# Fitting a nanobody to a catfish CARD domain

A surface that mixes greasy side chains with charged ones poses a chemical problem: a binder has to cover the nonpolar atoms without stripping water from charges it cannot pair. The site considered here, on a CARD domain-containing protein from Silurus, is such a mixture, spread over helices and a loop.

Target sequence: MAAEQLSKVRLCLIESVNVAALNDLIDCLRAIDPPVLSNREANQIQQGHQVTEDKTGLLVDMVSKKGNNASTHLFDILKLRHRDIFQGLPLDQAVDRNSYEHMDTNQYNYR

Starting nanobody (VHH): QVQLQESGGGLVQPGGSLRLSCAASGTDVSDTFMGWYRQAPGKERELVASISVSGRIRYAESVEGRFTISRDNVKNTLYLQMNSLKPEDTAMYYCRDQLTRSWGQGTQVTVSS

Predicted structure:
């Protein structure tokens, strides 16, 4: 489950995400439609903390609490735009392949 | 620099079909979150269909079952197949790369007897 995987790699993300990557992740998560982060949530992350590590932790916590679709979007953005960070994450490929089911509660279709 | 060019709009009768194309350059349509939007006169621009990096698709309720979004990674092109068109589908249709917030110029679709 993508949300569980995101929670598991929380510390790794805190250690690897710098200011530029954090701002890019927040911007991307606001930009997709419908957004994963609202303007209010993005502001809460960026204005409520002084250090990037705390902002990254809050980002991960907010996204993982929003569920598997939101967490998948964050991993997709990392894989596409921050490949060095993504490749350093200790993700269990066998768990991902064998244990996850998609939540089909929105109007999503595969191609 | 992302450039998006829509085509395939036109005048069609109710119940008819059109296929919109969006040719992309400066980005790969498979490497971003793409969407089709429309704007009728006097209304706000609204999302019609979207496709994520991983291929997850979402439709507006008003078009579900009638419209199909797809992409061709070889041609670097996003498509919107529009079937069973209704007069309320009349609008300017826009292609968007959501991550760069880039818009195309739009293509007009008019559904009229």
């Amino acid at each position: 489950m993508a949300a569980e995987q995101l929670s598991k790699v929380r510390l790794c993300l805190i250690e690897s995400v710098n200011v530029a990557a954090l701002n890019d992740l927040i911007d991307c998560l606001r930009a997709i439609d419908p957004p994963v982060l609202s303007n209010r949530e993005a502001n809460q992350i960026q204005q409520g903390h002084q250090v990037t590590e705390d902002k990254t932790g809050l980002l991960v916590d907010m996204v993982s609490k929003k569920g598997n679709n939101a967490s998948t979007h964050l991993f997709d953005i990392l894989k596409l735009r921050h490949r060095d960070i993504f490749q350093g994450l200790p993700l269990d490929q066998a768990v991902d392949r064998n244990s996850y089911e998609h939540m089909d509660t929105n109007q999503y279709n595969y191609r | 620099q992302v450039q998006l060019q829509e085509s395939g709009g036109g005048l069609v009768q109710p119940g008819g079909s059109l296929r919109l194309s969006c040719a992309a350059s400066g980005t790969d349509v498979s490497d971003t979150f793409m969407g089709w939007y429309r704007q009728a006169p006097g209304k706000e621009r609204e999302l019609v269909a979207s496709i994520s990096v991983s291929g997850r698709i979402r439709y507006a309720e008003s078009v579900e079952g009638r419209f199909t979004i797809s992409r061709d990674n070889v041609k670097n092109t996003l498509y919107l197949q529009m079937n069973s068109l209704k007069p309320e589908d009349t609008a300017m249709y826009y292609c968007r790369d959501q991550l760069t917030r880039s818009w195309g110029q739009g293509t007009q679709v008019t559904v009229s007897s």

Residues are numbered sequentially along each chain, not by an antibody scheme. Every structure and binding outcome here is a computed prediction, not a measurement. Each candidate carries replacements in the binder and is compared with the template, the best design up to that point.

## 1. Leucine at position 31

The first candidate has leucine in place of Asp31, a CDR1 residue resting against target Leu80. My guess from the prediction is that this weakens binding, so the template stays. The model cannot place the candidate reliably. Leucine looks a natural partner for leucine, and the contacts do not explain the loss.

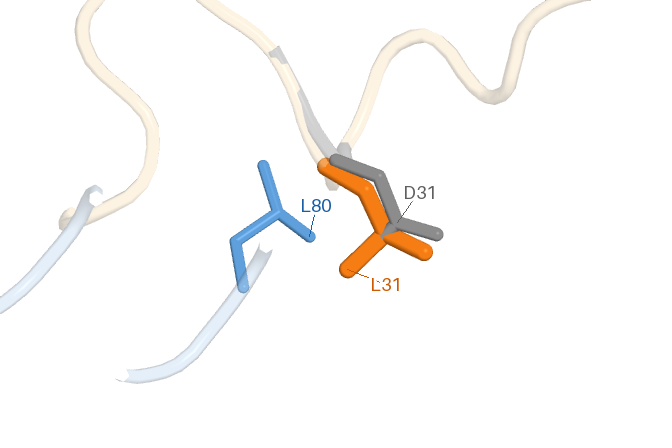
Leucine in place of Asp31 near target Leu80, overlaid on the template's pose, with the old side chain gray, the new one orange and target residues blue. In every panel, a dashed line is a polar contact in that particular model; the description keeps to bonds found in a majority of the models.

## 2. Positions 50, 52, 55 and 101

Arginines go in place of Ser50 and Ser52, which graze target Asp33 and His73 respectively. Asparagine replaces Gly55, which has no steady partner, and glutamate replaces Arg101, which forms a salt bridge with target Asp27 and touches Ala31.

So edited, the binder is predicted to bind much less strongly, and no dependable pose emerges. The arginines may crowd the interface and the glutamate may repel target Asp27, but these effects cannot be separated.

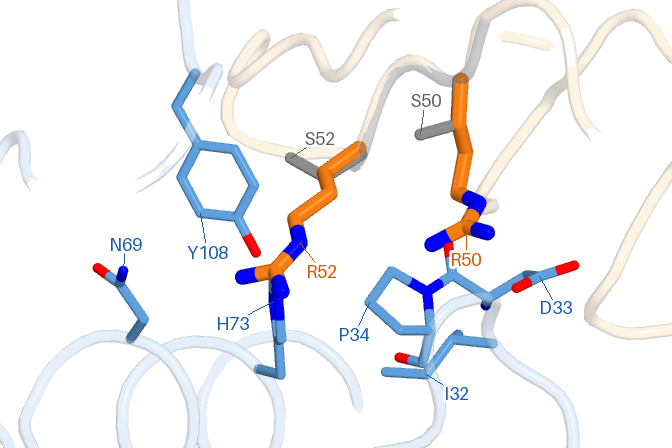
Arginines in place of Ser50 and Ser52, overlaid on the template's pose near target Asp33, Pro34 and His73.

## 3. Asparagine at position 33

Asparagine goes in place of Phe33, whose CDR1 ring lies against target Ile32, His73 and Ile77. This candidate is a far weaker predicted hit than the template, and its position on the target is uncertain. A small polar amide probably cannot cover the isoleucines as the ring does.

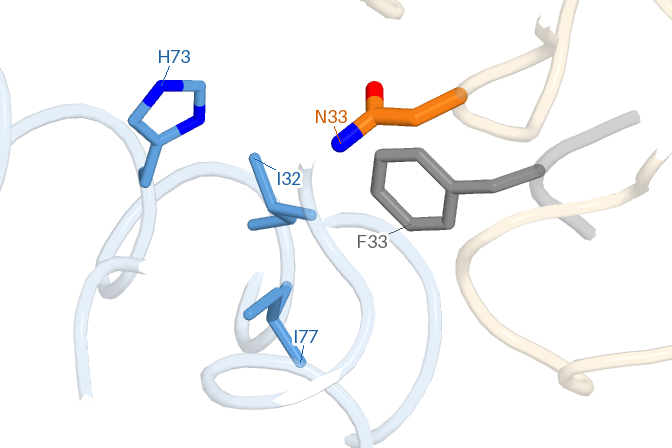
Asparagine in place of Phe33, with target Ile32, His73 and Ile77.

## 4. Isoleucine at position 31

Here isoleucine goes in place of Asp31, the neighbor of target Leu80. Predicted affinity goes down, again without a trustworthy pose. On this template, making position 31 greasy appears not to be enough.

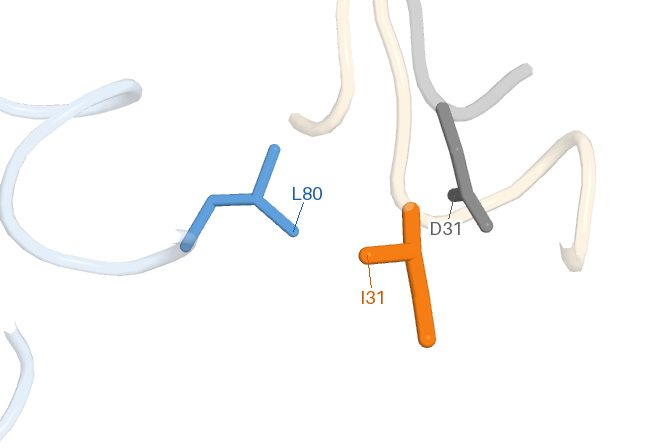
Isoleucine in place of Asp31, with target Leu80.

## 5. Proline at position 53

Proline goes in place of Val53, which leans on target Asp76 from CDR2. The modelling suggests that this greatly strengthens binding, and the candidate becomes the template.

The binder shifts, and Pro53 touches target Leu80 as well as Asp76. Proline's ring restricts the backbone, so it may hold the loop in a shape that suits this helix.

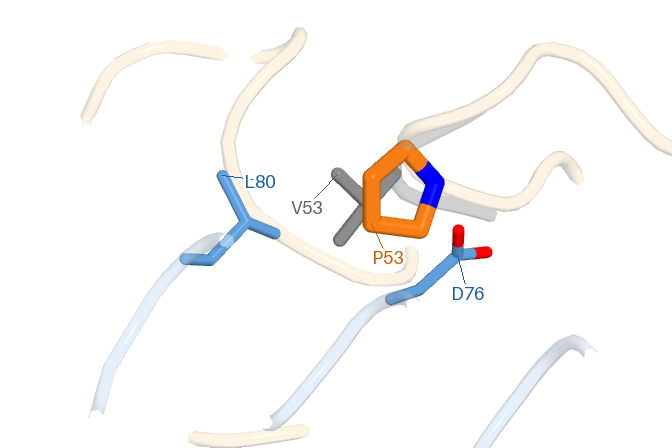
Proline in place of Val53, with target Asp76 and Leu80.

## 6. Positions 50, 52, 53 and 57

Methionine goes in place of Pro53, which meets target Asp76 and Leu80. Three residues in light contact also change: aspartate replaces Ser50 (by target Asp33), alanine replaces Ser52 (by target His73 and Asp76), and methionine replaces Ile57 (by target Tyr108).

With these replacements, the binder is expected to hold far less strongly, and it finds no reliable placement. Losing proline's rigidity and putting an acid near target Asp33 are both plausible causes.

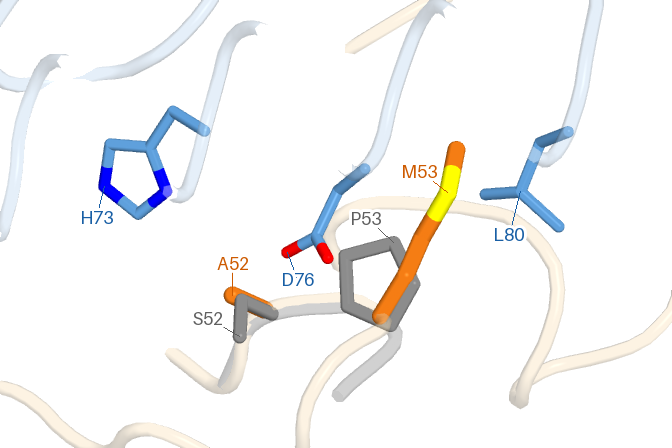
Methionine in place of Pro53 and alanine in place of Ser52, overlaid on the template's pose with target His73, Asp76 and Leu80.

## 7. Positions 31, 55, 56 and 99

Leucine goes in place of Asp31, beside target Leu80, and alanine in place of Gly55, which brushes target Met103. Tyrosines replace Arg56 and Leu99, which touch target Thr72 and Cys28 respectively.

The result is a much weaker predicted hit, with no convincing pose. The added bulk may be hard to accommodate, though no single replacement can be blamed.

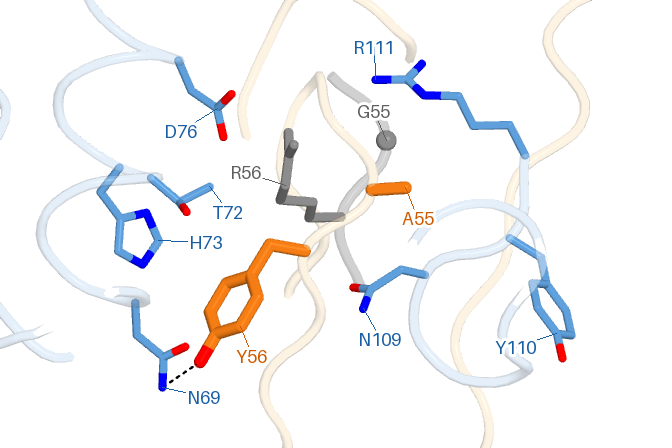
Tyrosine in place of Arg56 and alanine in place of Gly55, with target Asn69, Thr72, His73 and Asp76.

## 8. Positions 28, 30, 31 and 58

Threonine goes in place of Asp28 and glycine in place of Ser30, neither of which has a steady target partner. Leucine replaces Asp31, against target Leu80, and histidine replaces Arg58, against target Pro34. Computed affinity rises, and this candidate becomes the template.

Leu31 and His58 keep those partners, while Gly30 grazes target Met103. The pose shifts, so that binder Leu47 reaches target Pro34, binder Ser50 hydrogen-bonds to the backbone of target Asp33, and binder Arg56 meets target His73. This closer seating may explain the gain, which belongs to the whole set: Leu31 alone was unfavorable on the starting design.

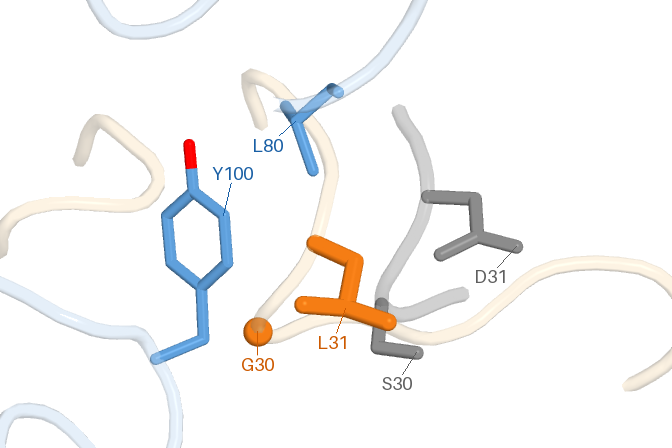
Leucine in place of Asp31 and glycine in place of Ser30, with target Leu80 and Tyr100.

## 9. Positions 53, 56, 58 and 99

Histidine goes in place of Pro53 (on target Asp76 and Leu80), tyrosine in place of His58 (on target Pro34), and aspartate in place of Leu99 (on target Cys28). Tryptophan replaces Arg56, which hydrogen-bonds to target Asn69 and lies along Thr72 and His73.

My reading of the prediction is that binding weakens sharply. No pose is dependable, so crowding in CDR2 and a charge at a nonpolar contact remain only suspects.

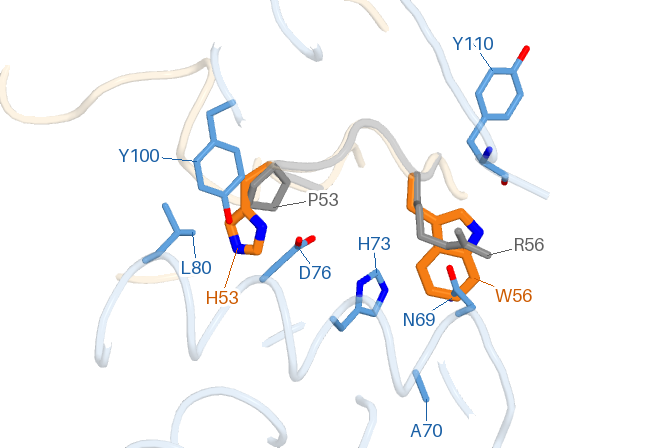
Tryptophan in place of Arg56 and histidine in place of Pro53, overlaid on the template's pose with target Asn69, His73, Asp76 and Leu80.

## 10. Leucine at position 57

Leucine goes in place of Ile57, which has no steady contact with this target in the template. Edited this way, the binder should bind about as strongly, by prediction, and the template stays. Leu57 finds no lasting partner either, which probably explains the indifference.

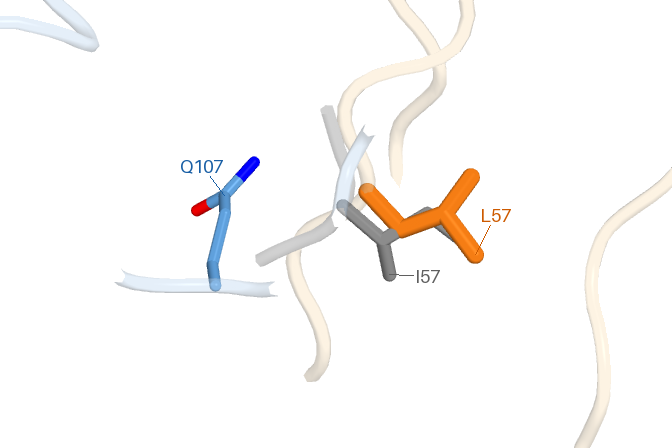
Leucine in place of Ile57, with target Gln107.

## 11. Positions 31, 33, 54 and 101

Glutamate goes in place of Leu31 (on target Leu80) and tryptophan in place of Phe33 (on target Ile32, His73 and Ile77). Aspartate replaces Ser54, which hydrogen-bonds to target Asp76 through both backbone and side chain, and histidine replaces Arg101, the partner of target Asp27. The predicted hit is comparable to the template, which is retained.

In a shifted pose, Glu31 still touches target Leu80. Trp33 keeps the old ring's partners, reaches target Asp76 and hydrogen-bonds to His73, while binder Arg56 gains a hydrogen bond to target His73 and a salt bridge with Asp76. However, Asp54 puts a like charge beside target Asp76, binder Pro53 leaves that residue, and His101 trades the salt bridge for contact with target Ala31. Gains and losses may cancel.

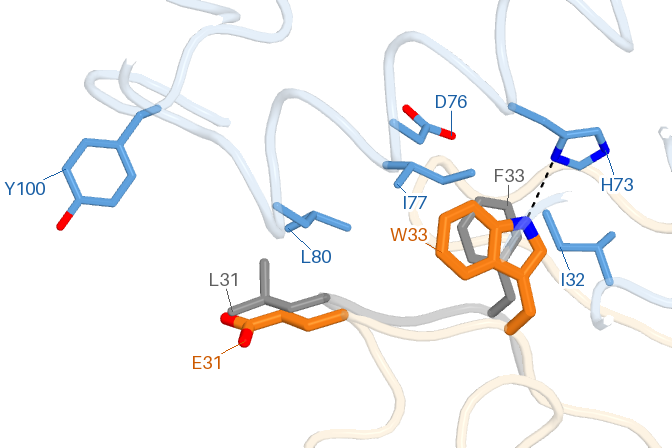
Tryptophan in place of Phe33 and glutamate in place of Leu31, with target Ile32, His73, Ile77 and Leu80.

## 12. Phenylalanine at position 53

Phenylalanine goes in place of Pro53, against target Asp76 and Leu80. Modelled affinity falls, so proline stays. The binder moves, and Phe53 keeps both partners while adding target Lys79. Since proline outdoes both valine and this larger ring, loop shape probably matters more here than contact area.

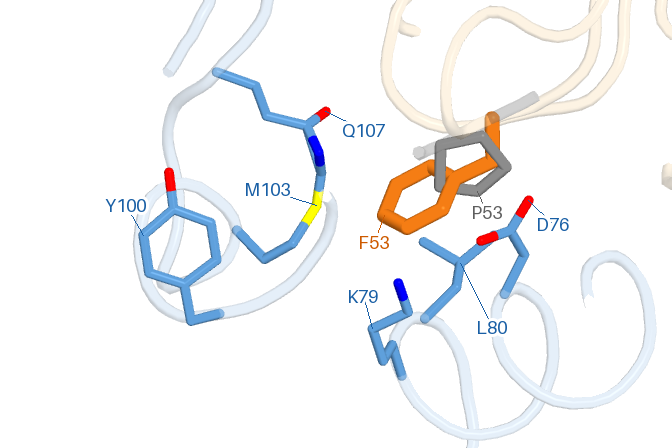
Phenylalanine in place of Pro53, with target Asp76, Lys79 and Leu80.

## 13. Arginine at position 99

Arginine goes in place of Leu99, the CDR3 residue touching target Cys28. I take from the prediction that this severely weakens binding, and the model cannot settle on a pose. A charged group is probably costly in this largely nonpolar spot.

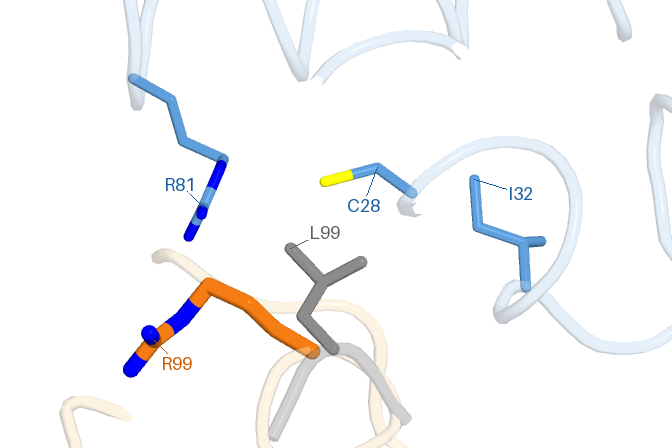
Arginine in place of Leu99, overlaid on the template's pose with target Cys28, Ile32 and Arg81.

## 14. Isoleucine at position 56

Isoleucine goes in place of Arg56, which hydrogen-bonds to target Asn69 and lies across Asn69, Thr72 and His73. With this replacement the binder is predicted to bind more strongly, and it becomes the template.

Ile56 covers the same residues without the hydrogen bond. Binder Leu99 gains contact with target Ile32, while binder Leu31 and Pro53 ease away from target Leu80. A compact nonpolar side chain may cover this patch without the cost of immobilizing and partly dehydrating an arginine.

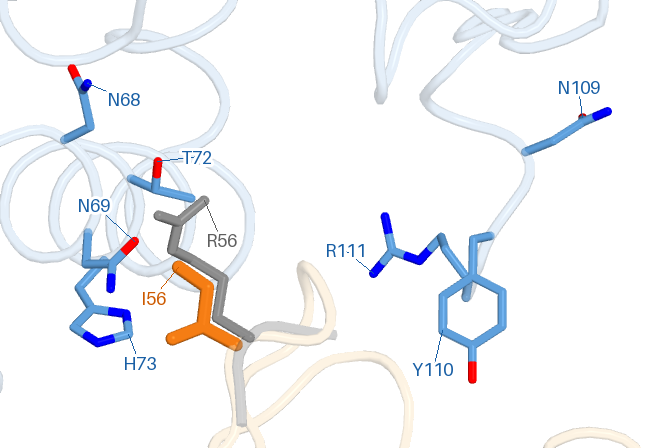
Isoleucine in place of Arg56, with target Asn69, Thr72 and His73.

## 15. Glutamine at position 101

Glutamine goes in place of Arg101, which pairs with target Asp27. The candidate is a similar predicted hit, and the template keeps its arginine. Gln101 has no steady partner, so the salt bridge apparently adds little, perhaps because water competes for both charges.

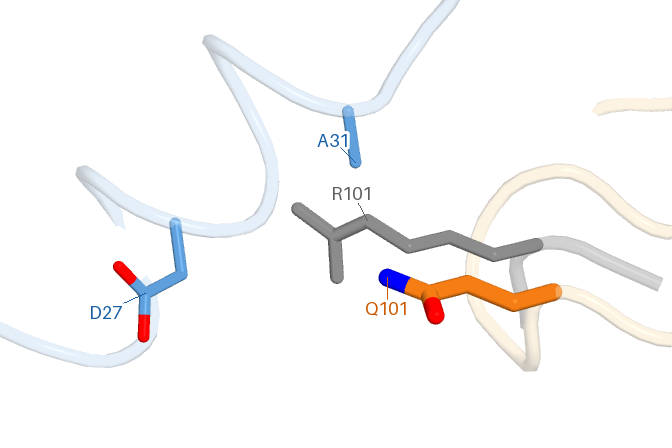
Glutamine in place of Arg101, with target Asp27 and Ala31.

## 16. Positions 31, 56, 58 and 98

Tryptophan goes in place of Leu31 (skimming target Leu80), glutamine in place of Ile56 (on target Asn69, Thr72 and His73), and leucine in place of His58 (on target Pro34). Valine replaces Gln98, which lies against target Ile32 and Asp33 and hydrogen-bonds to the Asp33 backbone. Predicted affinity drops steeply.

Trp31 and Leu58 keep the old contacts, but Gln56 misses target His73, and Val98 only brushes target Ala31 and Ile32. As the pose shifts, binder Tyr37 and Leu47 lose packing against target Asp33 and Pro34 respectively, and binder Ser50 loses its hydrogen bond. A loosened grip on this target loop is the likely cause, though no replacement is isolated.

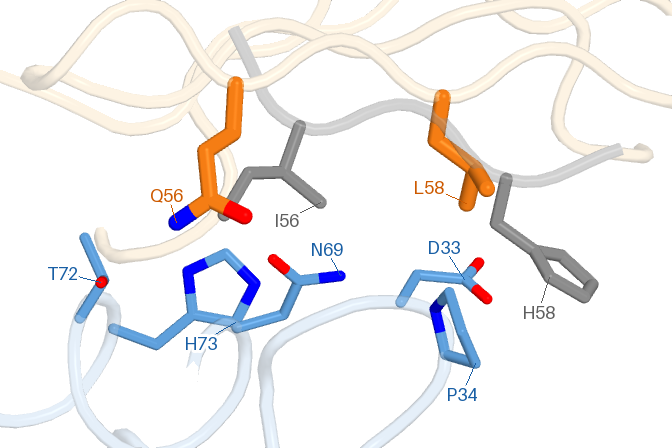
Glutamine in place of Ile56 and leucine in place of His58, with target Pro34, Asn69, Thr72 and His73.

## 17. Phenylalanine at position 99

Phenylalanine goes in place of Leu99, which touches target Cys28 and Ile32. My guess, following the model, is that binding is essentially unchanged, so leucine stays.

Phe99 additionally reaches target Ala31, Ile77, Leu80 and Arg81. But the pose shifts, parting binder Leu47 from target Pro34 and binder Arg101 from target Asp27, which may offset the wider coverage.

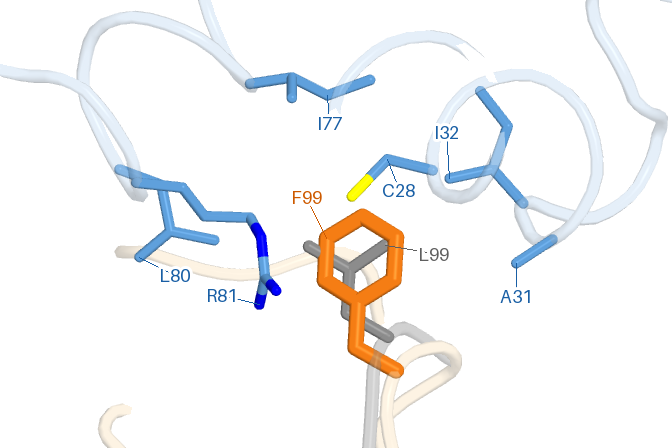
Phenylalanine in place of Leu99, with the template overlaid on the new pose beside target Cys28, Ile32, Ile77 and Leu80.

## 18. Arginine at position 33

Arginine goes in place of Phe33, which sits against target Ile32, His73, Asp76 and Ile77. So changed, the binder is expected to bind far less strongly, and it has no reliable pose. Even with target Asp76 nearby, a charged chain seems, like asparagine, a poor substitute for an aromatic ring.

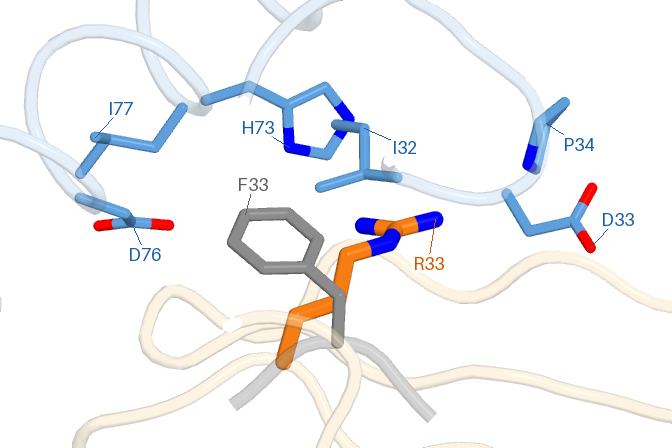
Arginine in place of Phe33, with target Ile32, His73, Asp76 and Ile77.

## What this target wants from a binder

The best design is candidate 14, which carries Thr28, Gly30, Leu31, Pro53, Ile56 and His58. Its interface is confidently modelled, and its predicted binding is far stronger than that of the starting nanobody.

Final sequence: QVQLQESGGGLVQPGGSLRLSCAASGTTVGLTFMGWYRQAPGKERELVASISPSGIIHYAESVEGRFTISRDNVKNTLYLQMNSLKPEDTAMYYCRDQLTRSWGQGTQVTVSS

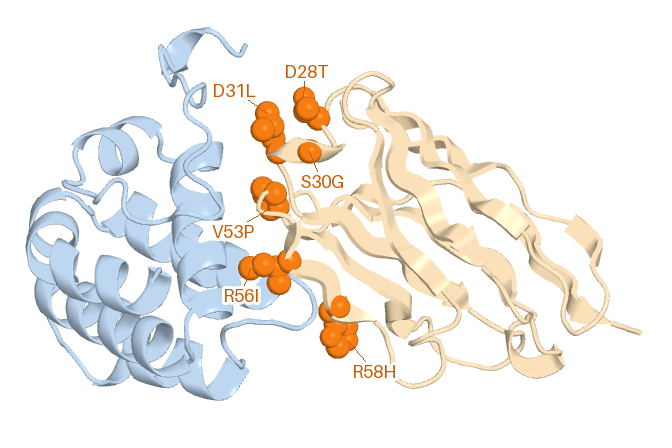
The final complex, with the target pale blue, the binder pale orange and side chains that differ from the start as orange spheres.

The predictions favor an aromatic ring at binder position 33, over target Ile32, His73 and Ile77, and a nonpolar residue at 99, against target Cys28 and Ile32. In CDR2 they favor proline at 53, beside target Asp76, and compact, nonpolar isoleucine at 56, across target Asn69, Thr72 and His73.

The best model also surrounds these with polar contacts, though none of the following residues is tested alone. Binder Ser54 hydrogen-bonds to target Asp76, Tyr37 to target Asp33, and Ser50 and Gln98 to that aspartate's backbone, while binder Leu47 and His58 cover target Pro34. Binder positions 57 and 101 look more forgiving, and the preference at 31 appears to depend on context.

The predictions argue against asparagine or arginine at binder position 33, arginine at 99, a bulky ring at 53, and combinations that loosen the hold on the target's Ile32–Pro34 loop. They favor keeping the whole binder well seated over extending the reach of any one side chain.